# Designing a minibinder against RlmN

The target is the probable dual-specificity RNA methyltransferase RlmN from Chlorobium phaeobacteroides, or possibly one domain of it: MQTRLSNIKHLSRQELRQAIANLGEPAYRTRQIHQWIFSHRAATFEEMTTISLELRNKLADQFRIGFPILADCQQDGSANDPFSTVKLLLELDDNEKIETVLIPSENRMTACVSSQVGCPLQCRFCASGQTGFKRNLSADEIIDQVFSLNDFIRTKHESNEITNIVFMGMGEPLLNFENLKESIEVLSDQSYKFNLPQRKITISTVGIIPGINELGKSGLKTKLAISLHSASQETRESLIPVASEFSLTQLRKTLSEYTSQTGEPVTLVYMLLKGINDSVEDARLLVKFSRSFLCKINLIDYNSIINMKFKPVFNETKDMFIQHILDAGIHVTVRKSHGASINAACGQLAAKGTQKAENRNNL

The starting design is a 74-residue minibinder: NSSDSSKVTSLLELMLRANLRYIAAQNGISISEAKEIIEDFVKEVKKRGSSKSLNELVKEFYPYIDKVLAERRQ

Predicted structure:
Amino acid sequence: MQTRLSNIKHLSRQELRQAIANLGEPAYRTRQIHQWIFSHRAATFEEMTTISLELRNKLADQFRIGFPILADCQQDGSANDPFSTVKLLLELDDNEKIETVLIPSENRMTACVSSQVGCPLQCRFCASGQTGFKRNLSADEIIDQVFSLNDFIRTKHESNEITNIVFMGMGEPLLNFENLKESIEVLSDQSYKFNLPQRKITISTVGIIPGINELGKSGLKTKLAISLHSASQETRESLIPVASEFSLTQLRKTLSEYTSQTGEPVTLVYMLLKGINDSVEDARLLVKFSRSFLCKINLIDYNSIINMKFKPVFNETKDMFIQHILDAGIHVTVRKSHGASINAACGQLAAKGTQKAENRNNL
Amino acid sequence: NSSDSSKVTSLLELMLRANLRYIAAQNGISISEAKEIIEDFVKEVKKRGSSKSLNELVKEFYPYIDKVLAERRQ
Repeated sequence: MQTRLSNIKHLSRQELRQAIANLGEPAYRTRQIHQWIFSHRAATFEEMTTISLELRNKLADQFRIGFPILADCQQDGSANDPFSTVKLLLELDDNEKIETVLIPSENRMTACVSSQVGCPLQCRFCASGQTGFKRNLSADEIIDQVFSLNDFIRTKHESNEITNIVFMGMGEPLLNFENLKESIEVLSDQSYKFNLPQRKITISTVGIIPGINELGKSGLKTKLAISLHSASQETRESLIPVASEFSLTQLRKTLSEYTSQTGEPVTLVYMLLKGINDSVEDARLLVKFSRSFLCKINLIDYNSIINMKFKPVFNETKDMFIQHILDAGIHVTVRKSHGASINAACGQLAAKGTQKAENRNNL
Repeated sequence: NSSDSSKVTSLLELMLRANLRYIAAQNGISISEAKEIIEDFVKEVKKRGSSKSLNELVKEFYPYIDKVLAERRQ
């Protein structure tokens, strides 16, 4: 019995070019085949009618076209609104599982996308770090999350599609930079049926400085969000252990260079946690850090349902924080987490699903 | 709230349709043919009024599509 053929989608565009060259085909065939796979989303090589039957047969002899399996789907219990938050559990070729989230809002359909299976960082507010790190996602595994969410939306409402992408799912995206960049370039290619301007794509990071430097030099026009959560080095290290390797002083310098080089502002994400990062001194430190480069601040109003380890702040504390930021002339937005009841809010993803992923592997 | 066979059948249809491209690729058939087979299976499950769980019904789909494709090759 033969093991199944290699999934052609796991090849990067450069690896695909080499595979096509090894078949004796000219380089321009690479773009044609890539468009059949990622634009037309062909399920079979036979569908690729713009390439010869001989080439279709050669491809079918060496490769298959693989798709992730939707193993589970959860929807927010307040689903009488037309677009409640939805979490999909996807099973990959190696039986690893990832979660991706659809977050609808008034004028947006946002895909929350995972970049790794698990996460090597042990952030105290994030469930994916507790399950351990397995591997980076390949570019096709990143792309297929958006396609799976888009397919799901269209099963309900054919006219809707994903309008925004945030890399806030499982993993640290800047620890998977090459696959991240490949996926963004494919998802934003205007010659493809699904395409999204890069300004609709947000990369969220805990502050992996080498990755931010690579991003700044990459030519990508994506938005950058920093999971800051404290402008006190000591407090930040207690929440985000990797901060001991990437200090706030270094991060400030890196973000100043990034914003100067790209012309793009950075969003600083700050989750208010009672008794941890919510003092007047914490507000002062945040303001001081935020004045160093072009940025805006997203305050996250923590809900105890999200993570039982931490407690929400009182409204008075939140108002004091907002007032300090406003008095400094810094743009601030207060956001609430969506999907907490189905463990789909920021930091809740752990790829556990509701149950019985084994039974769904045979789809 | 509702946990009757109607809710399970609606979820079954959603799960199978969301996996349409996987089903087509796995079986080497067109998207159109895969969609047709899914629709027929869901109609059969609705007609018989199954008490089986979503997982059991999804598991039944694989032998079902194998049988349908074998019959079409004759």

The binder's first helix lies across a site made of target loop residues R41, A43 and F67, a strand running from I69 to C73, and a helix bearing F152 and T155. All structures and binding effects here are a model's predictions, plausible but not measured. Each variant is compared with its parent, the best design up to that point.

## 1. N55K

N55, in the binder's third helix, only grazes target N359. What does lysine do here?

The variant ranks higher and becomes the parent, so K55 is carried forward. The binder shifts its pose, but the lysine makes no steady contact with the target, leaving the gain unexplained by contacts.

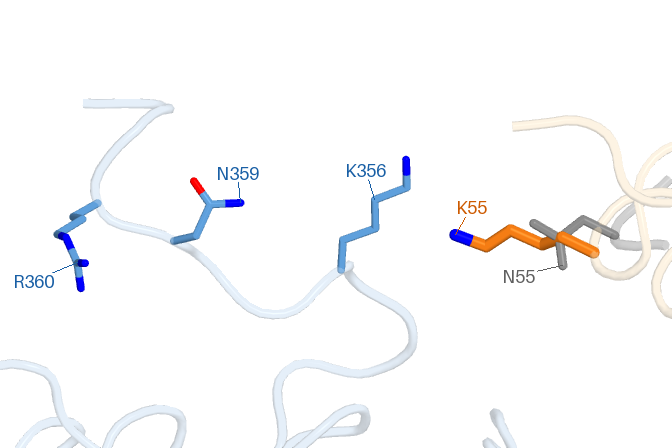
N55K near target K356, N359 and R360, with the old side chain in gray, the new one in orange and target residues in blue. These views use one predicted model apiece and draw its polar contacts as dashes; the text goes by what most predictions agree on, which may be fewer bonds.

## 2. A25T

Binder A25, in the first helix, rests against target A43 and F67. How does threonine fare in its place?

It is predicted to be very harmful, and the model finds no reliable pose. Threonine branches at the beta carbon, right beside the backbone, and probably needs more room than this spot offers.

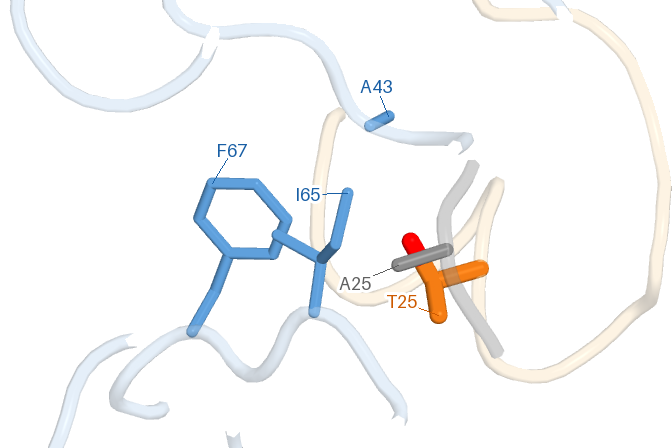
A25T with target A43, I65 and F67.

## 3. M15F

In the parent, binder M15 lies along the target strand, touching L70, D72 and C73. What follows when a rigid ring replaces this flexible chain?

The ranking is about the same, and the parent keeps M15. F15 touches L70 and A71, the pose shifts, and binder L14 loses contact with target F152. The strand seems able to accommodate either hydrophobic side chain.

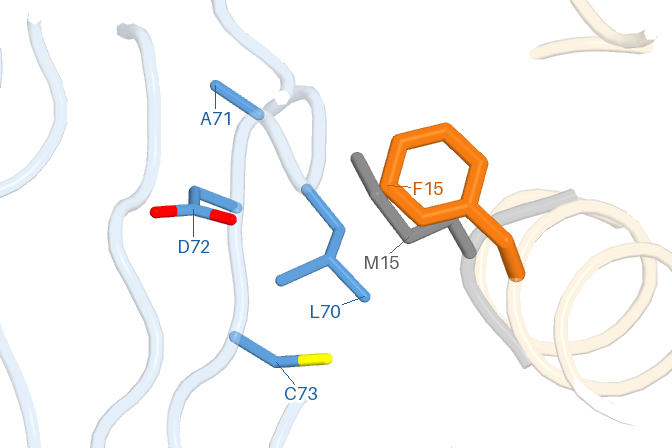
M15F with target L70, A71, D72 and C73.

## 4. R21Q

Binder R21 packs against target R41 and F67 and hydrogen-bonds to the R41 backbone, which puts two positive charges close together. How does neutral glutamine compare?

The variant is predicted to bind far worse. Q21 touches only F67, having lost both the hydrogen bond and the packing with R41. Those interactions apparently outweigh any repulsion between the arginines.

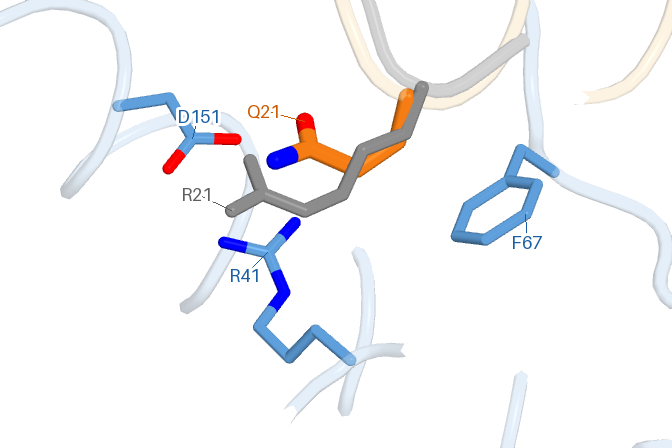
R21Q with target R41, F67 and D151.

## 5. Y22F

Binder Y22 sits against target F67 and I69. What is the effect of removing its hydroxyl?

The mutation is predicted to be harmless but brings no clear gain, so Y22 stays. F22 touches the same two residues, suggesting that the aromatic ring does the work on this hydrophobic patch.

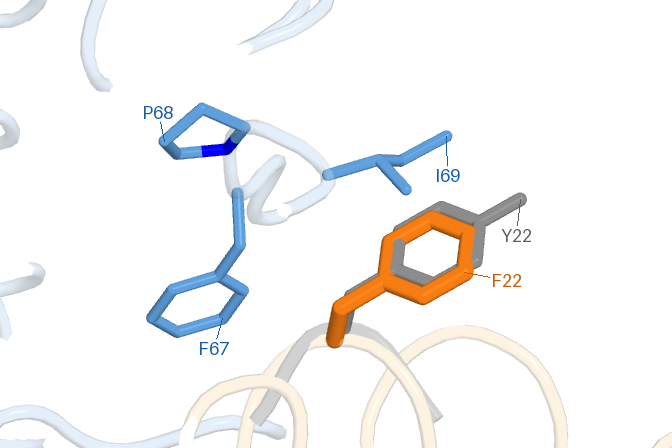
Y22F with target F67, P68 and I69.

## 6. A25I

Binder A25 meets target A43 and F67 with just a methyl group. What happens with the larger, fully hydrophobic isoleucine?

The predicted effect is strongly negative, with no dependable placement of the binder. Isoleucine suits these nonpolar neighbors chemically, so its bulk or its beta branch is the likelier problem.

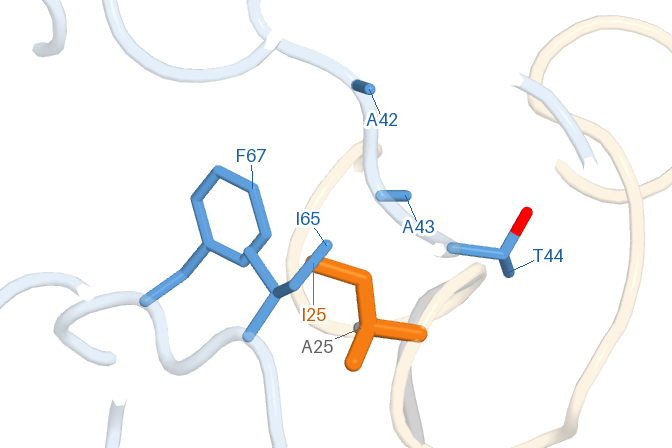
A25I laid onto the parent's pose, with target A42, A43, T44, I65 and F67.

## 7. A25L

Leucine branches one carbon farther out than isoleucine. How does it do in place of binder A25, against target A43 and F67?

This variant also ranks far lower and has no trustworthy pose. Moving the branch does not help, which points to size as the main constraint.

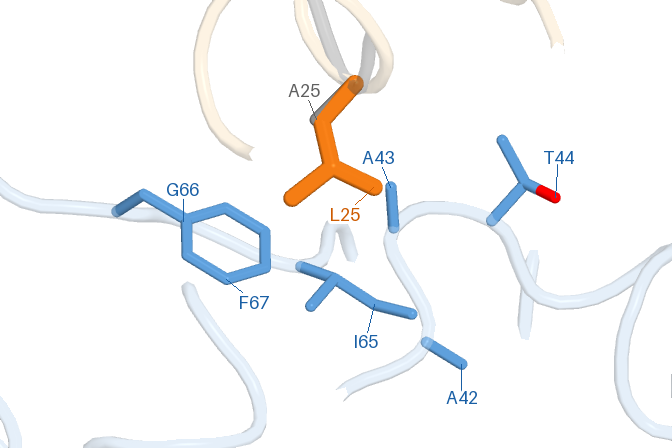
A25L laid onto the parent's pose, with target A42, A43, T44, I65, G66 and F67.

## 8. N19G

Binder N19 packs against target L70 and hydrogen-bonds to its backbone. What comes of removing the side chain?

The mutation is predicted to destabilize the complex greatly. G19 hardly reaches L70, the pose shifts, and binder A25 loses contact with target A43. The asparagine's hydrogen bond probably holds the helix in register with the strand, although glycine may also weaken the helix itself.

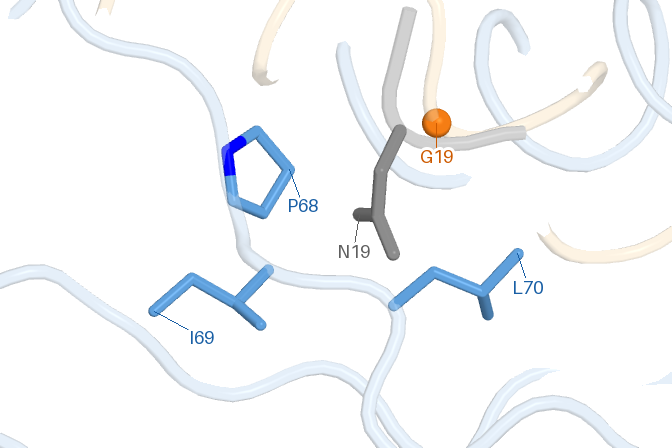
N19G with target P68, I69 and L70.

## 9. R21Y

Binder R21 touches target R41 and F67 and bonds to the R41 backbone. How does tyrosine serve in this position?

It ranks lower, though the drop is smaller than with glutamine. Y21 packs against R41, F67 and D151, but the hydrogen bond is gone, and binder M15 loses target D72. The ring seems to replace arginine's packing without replacing its polar anchor.

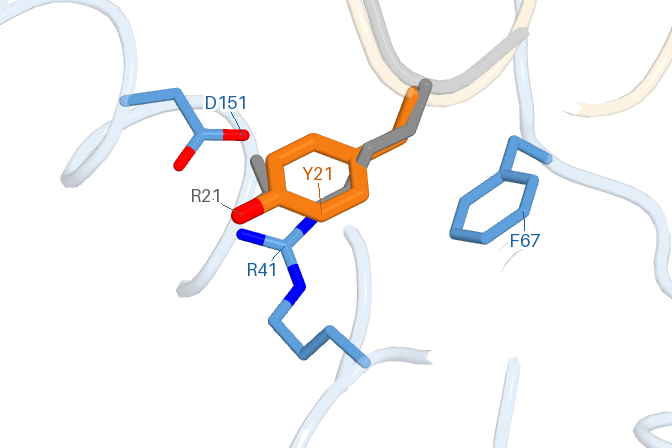
R21Y with target R41, F67 and D151.

## 10. N19L

Leucine is close to asparagine in size but nonpolar. What happens when it replaces binder N19, which touches target L70 and bonds to its backbone?

Predicted binding is much worse, and the model cannot settle on a pose. Like glycine, leucine has no side-chain group to bond with the strand, so that hydrogen bond is the likely requirement.

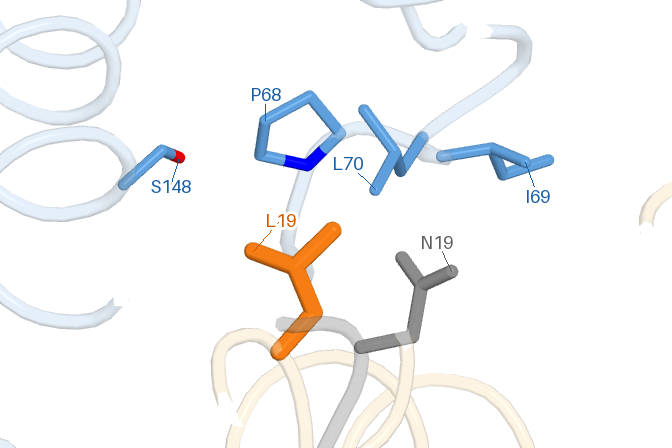
N19L with target P68, I69, L70 and S148.

## 11. R21M

Methionine is long and flexible like arginine, but uncharged. How does it compare with binder R21, which contacts target F67 and R41, including a backbone hydrogen bond?

The predicted effect is negative. M21 packs against R41, A43 and F67 without the hydrogen bond, the pose shifts, and binder M15 loses target D72. As with tyrosine, retained packing on R41 may explain why the loss is milder than with glutamine.

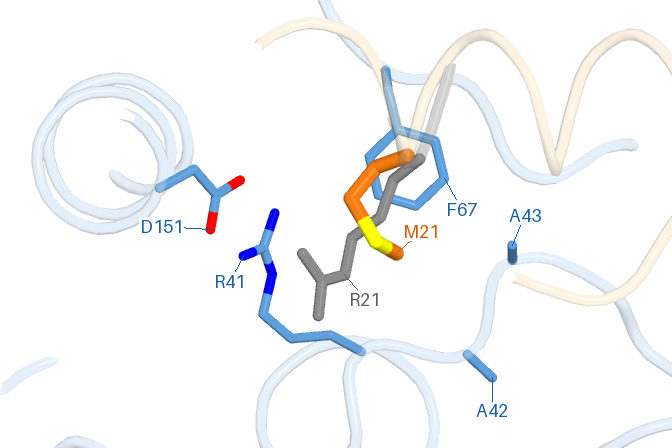
R21M with target R41, A42, A43, F67 and D151.

## 12. L14Y

Binder L14, in the first helix, leans on F152 and T155 of the target helix. What does a large aromatic side chain do here?

The variant is predicted to bind worse. Y14 keeps both contacts and adds K156, so the contacts alone do not explain the decline. The ring may fit this surface less well than a compact aliphatic group.

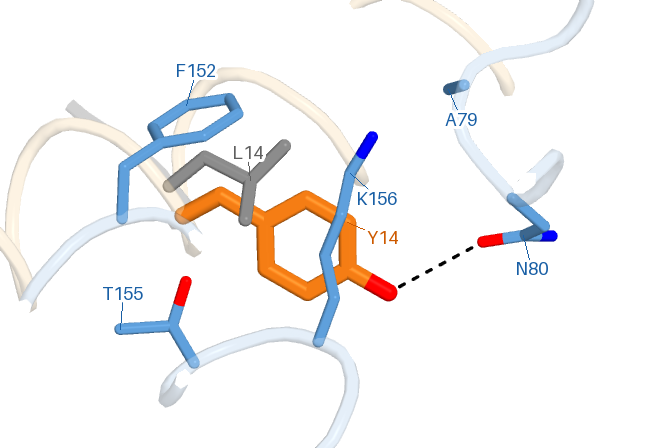
L14Y with target A79, N80, F152, T155 and K156.

## 13. A25D

What is the effect of putting a short, negatively charged aspartate where binder A25 touches target A43 and F67?

It is predicted to be severely harmful, and no convincing pose emerges. Aspartate is larger than alanine, like the other replacements so far, and burying its charge beside nonpolar residues probably adds to the cost.

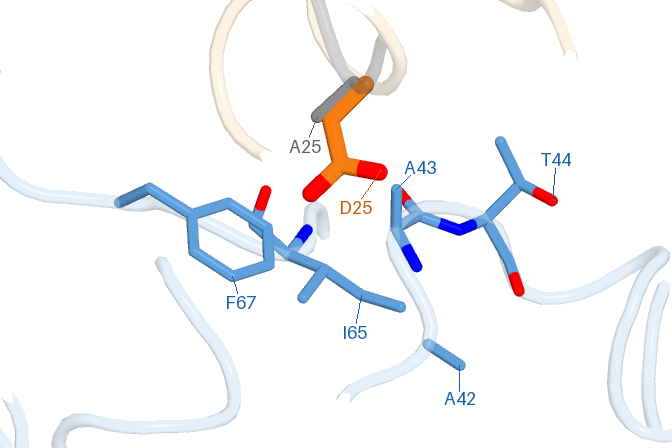
A25D laid onto the parent's pose, with target A42, A43, T44, I65 and F67.

## 14. L14I

Binder L14 contacts target F152 and T155. How does its isomer, isoleucine, compare?

The mutation is predicted to be helpful, and the new parent carries I14 along with K55. I14 touches the same two residues while the pose shifts. With no new partner at this position, a better fit of shape is a plausible but unproven reason.

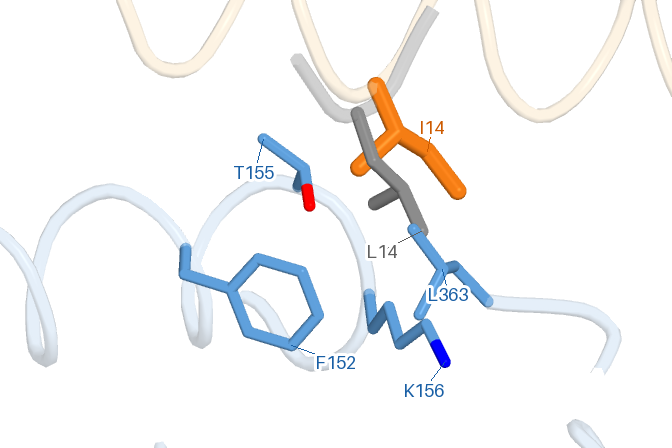
L14I with target F152, T155, K156 and L363.

## 15. R21M

In the parent with I14, binder R21 still packs against target R41 and F67 and bonds to the R41 backbone. What does methionine do in this background?

It again ranks lower, and R21 stays. M21 touches R41, A43 and F67 but makes no hydrogen bond. Seeing this in both backgrounds strengthens the inference that the bond matters.

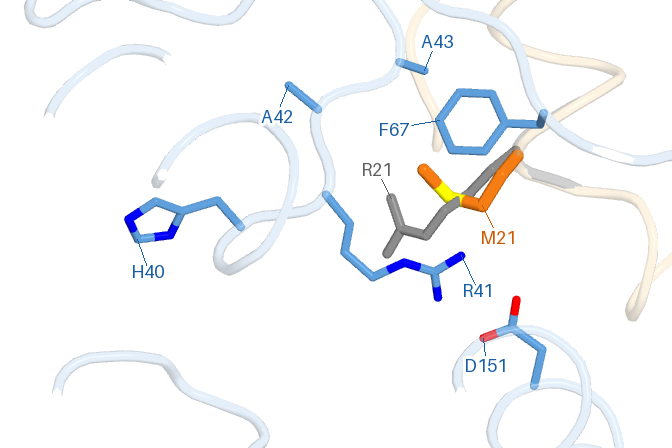
R21M with target H40, R41, A42, A43, F67 and D151.

## 16. A25S

Serine adds only a hydroxyl to alanine. How does it fare in place of binder A25, beside target A43 and F67?

The predicted effect is neutral, and the parent keeps A25. S25 preserves both contacts and adds a hydrogen bond to the backbone of target I65, without a clear gain. Since serine is tolerated and threonine is not, the limit appears to be size more than polarity.

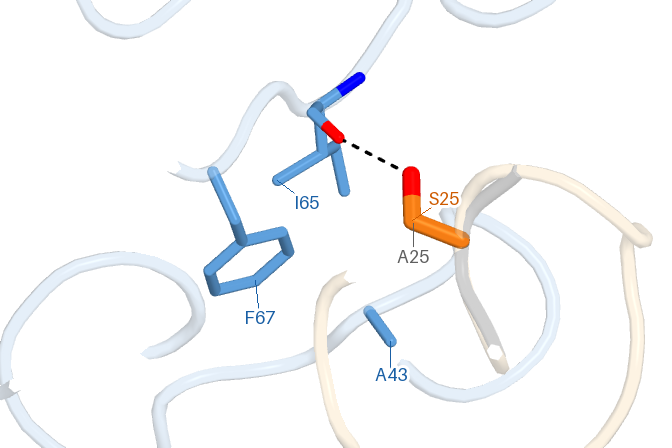
A25S with target A43, I65 and F67.

## The best design

The best design is L14I/N55K: NSSDSSKVTSLLEIMLRANLRYIAAQNGISISEAKEIIEDFVKEVKKRGSSKSLKELVKEFYPYIDKVLAERRQ

It ranks far higher than the start, and its interface is predicted with confidence. The first helix still supplies most contacts, including binder R17 against target T155 and binder L11 against target E358. Binder I31, in the second helix, also touches target A43.

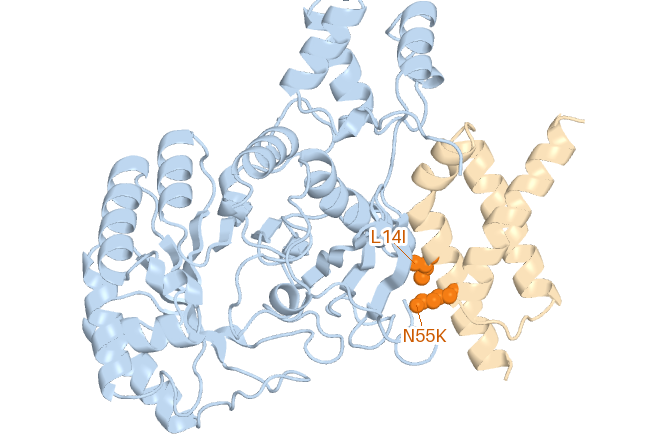
The whole final complex, with the target in pale blue, the binder in pale orange and the side chains that differ from the start as orange spheres.

## What this target wants

The predictions favor a helix held by two hydrogen bonds to the target's backbone: binder N19 to L70, and binder R21 to R41. Every replacement tried at either position ranks lower, so both are best kept, despite the like charges of the two arginines.

Binder position 25, against target A43 and F67, calls for a very small side chain, alanine or serine. Threonine, isoleucine, leucine and aspartate are to be avoided there.

The hydrophobic contacts allow more choice. Binder position 22 takes tyrosine or phenylalanine against target F67 and I69, and position 15 takes methionine or phenylalanine against target L70. At position 14, facing target F152 and T155, the predictions favor isoleucine over leucine and disfavor tyrosine. Lysine is preferred to asparagine at position 55, though no steady contact explains why.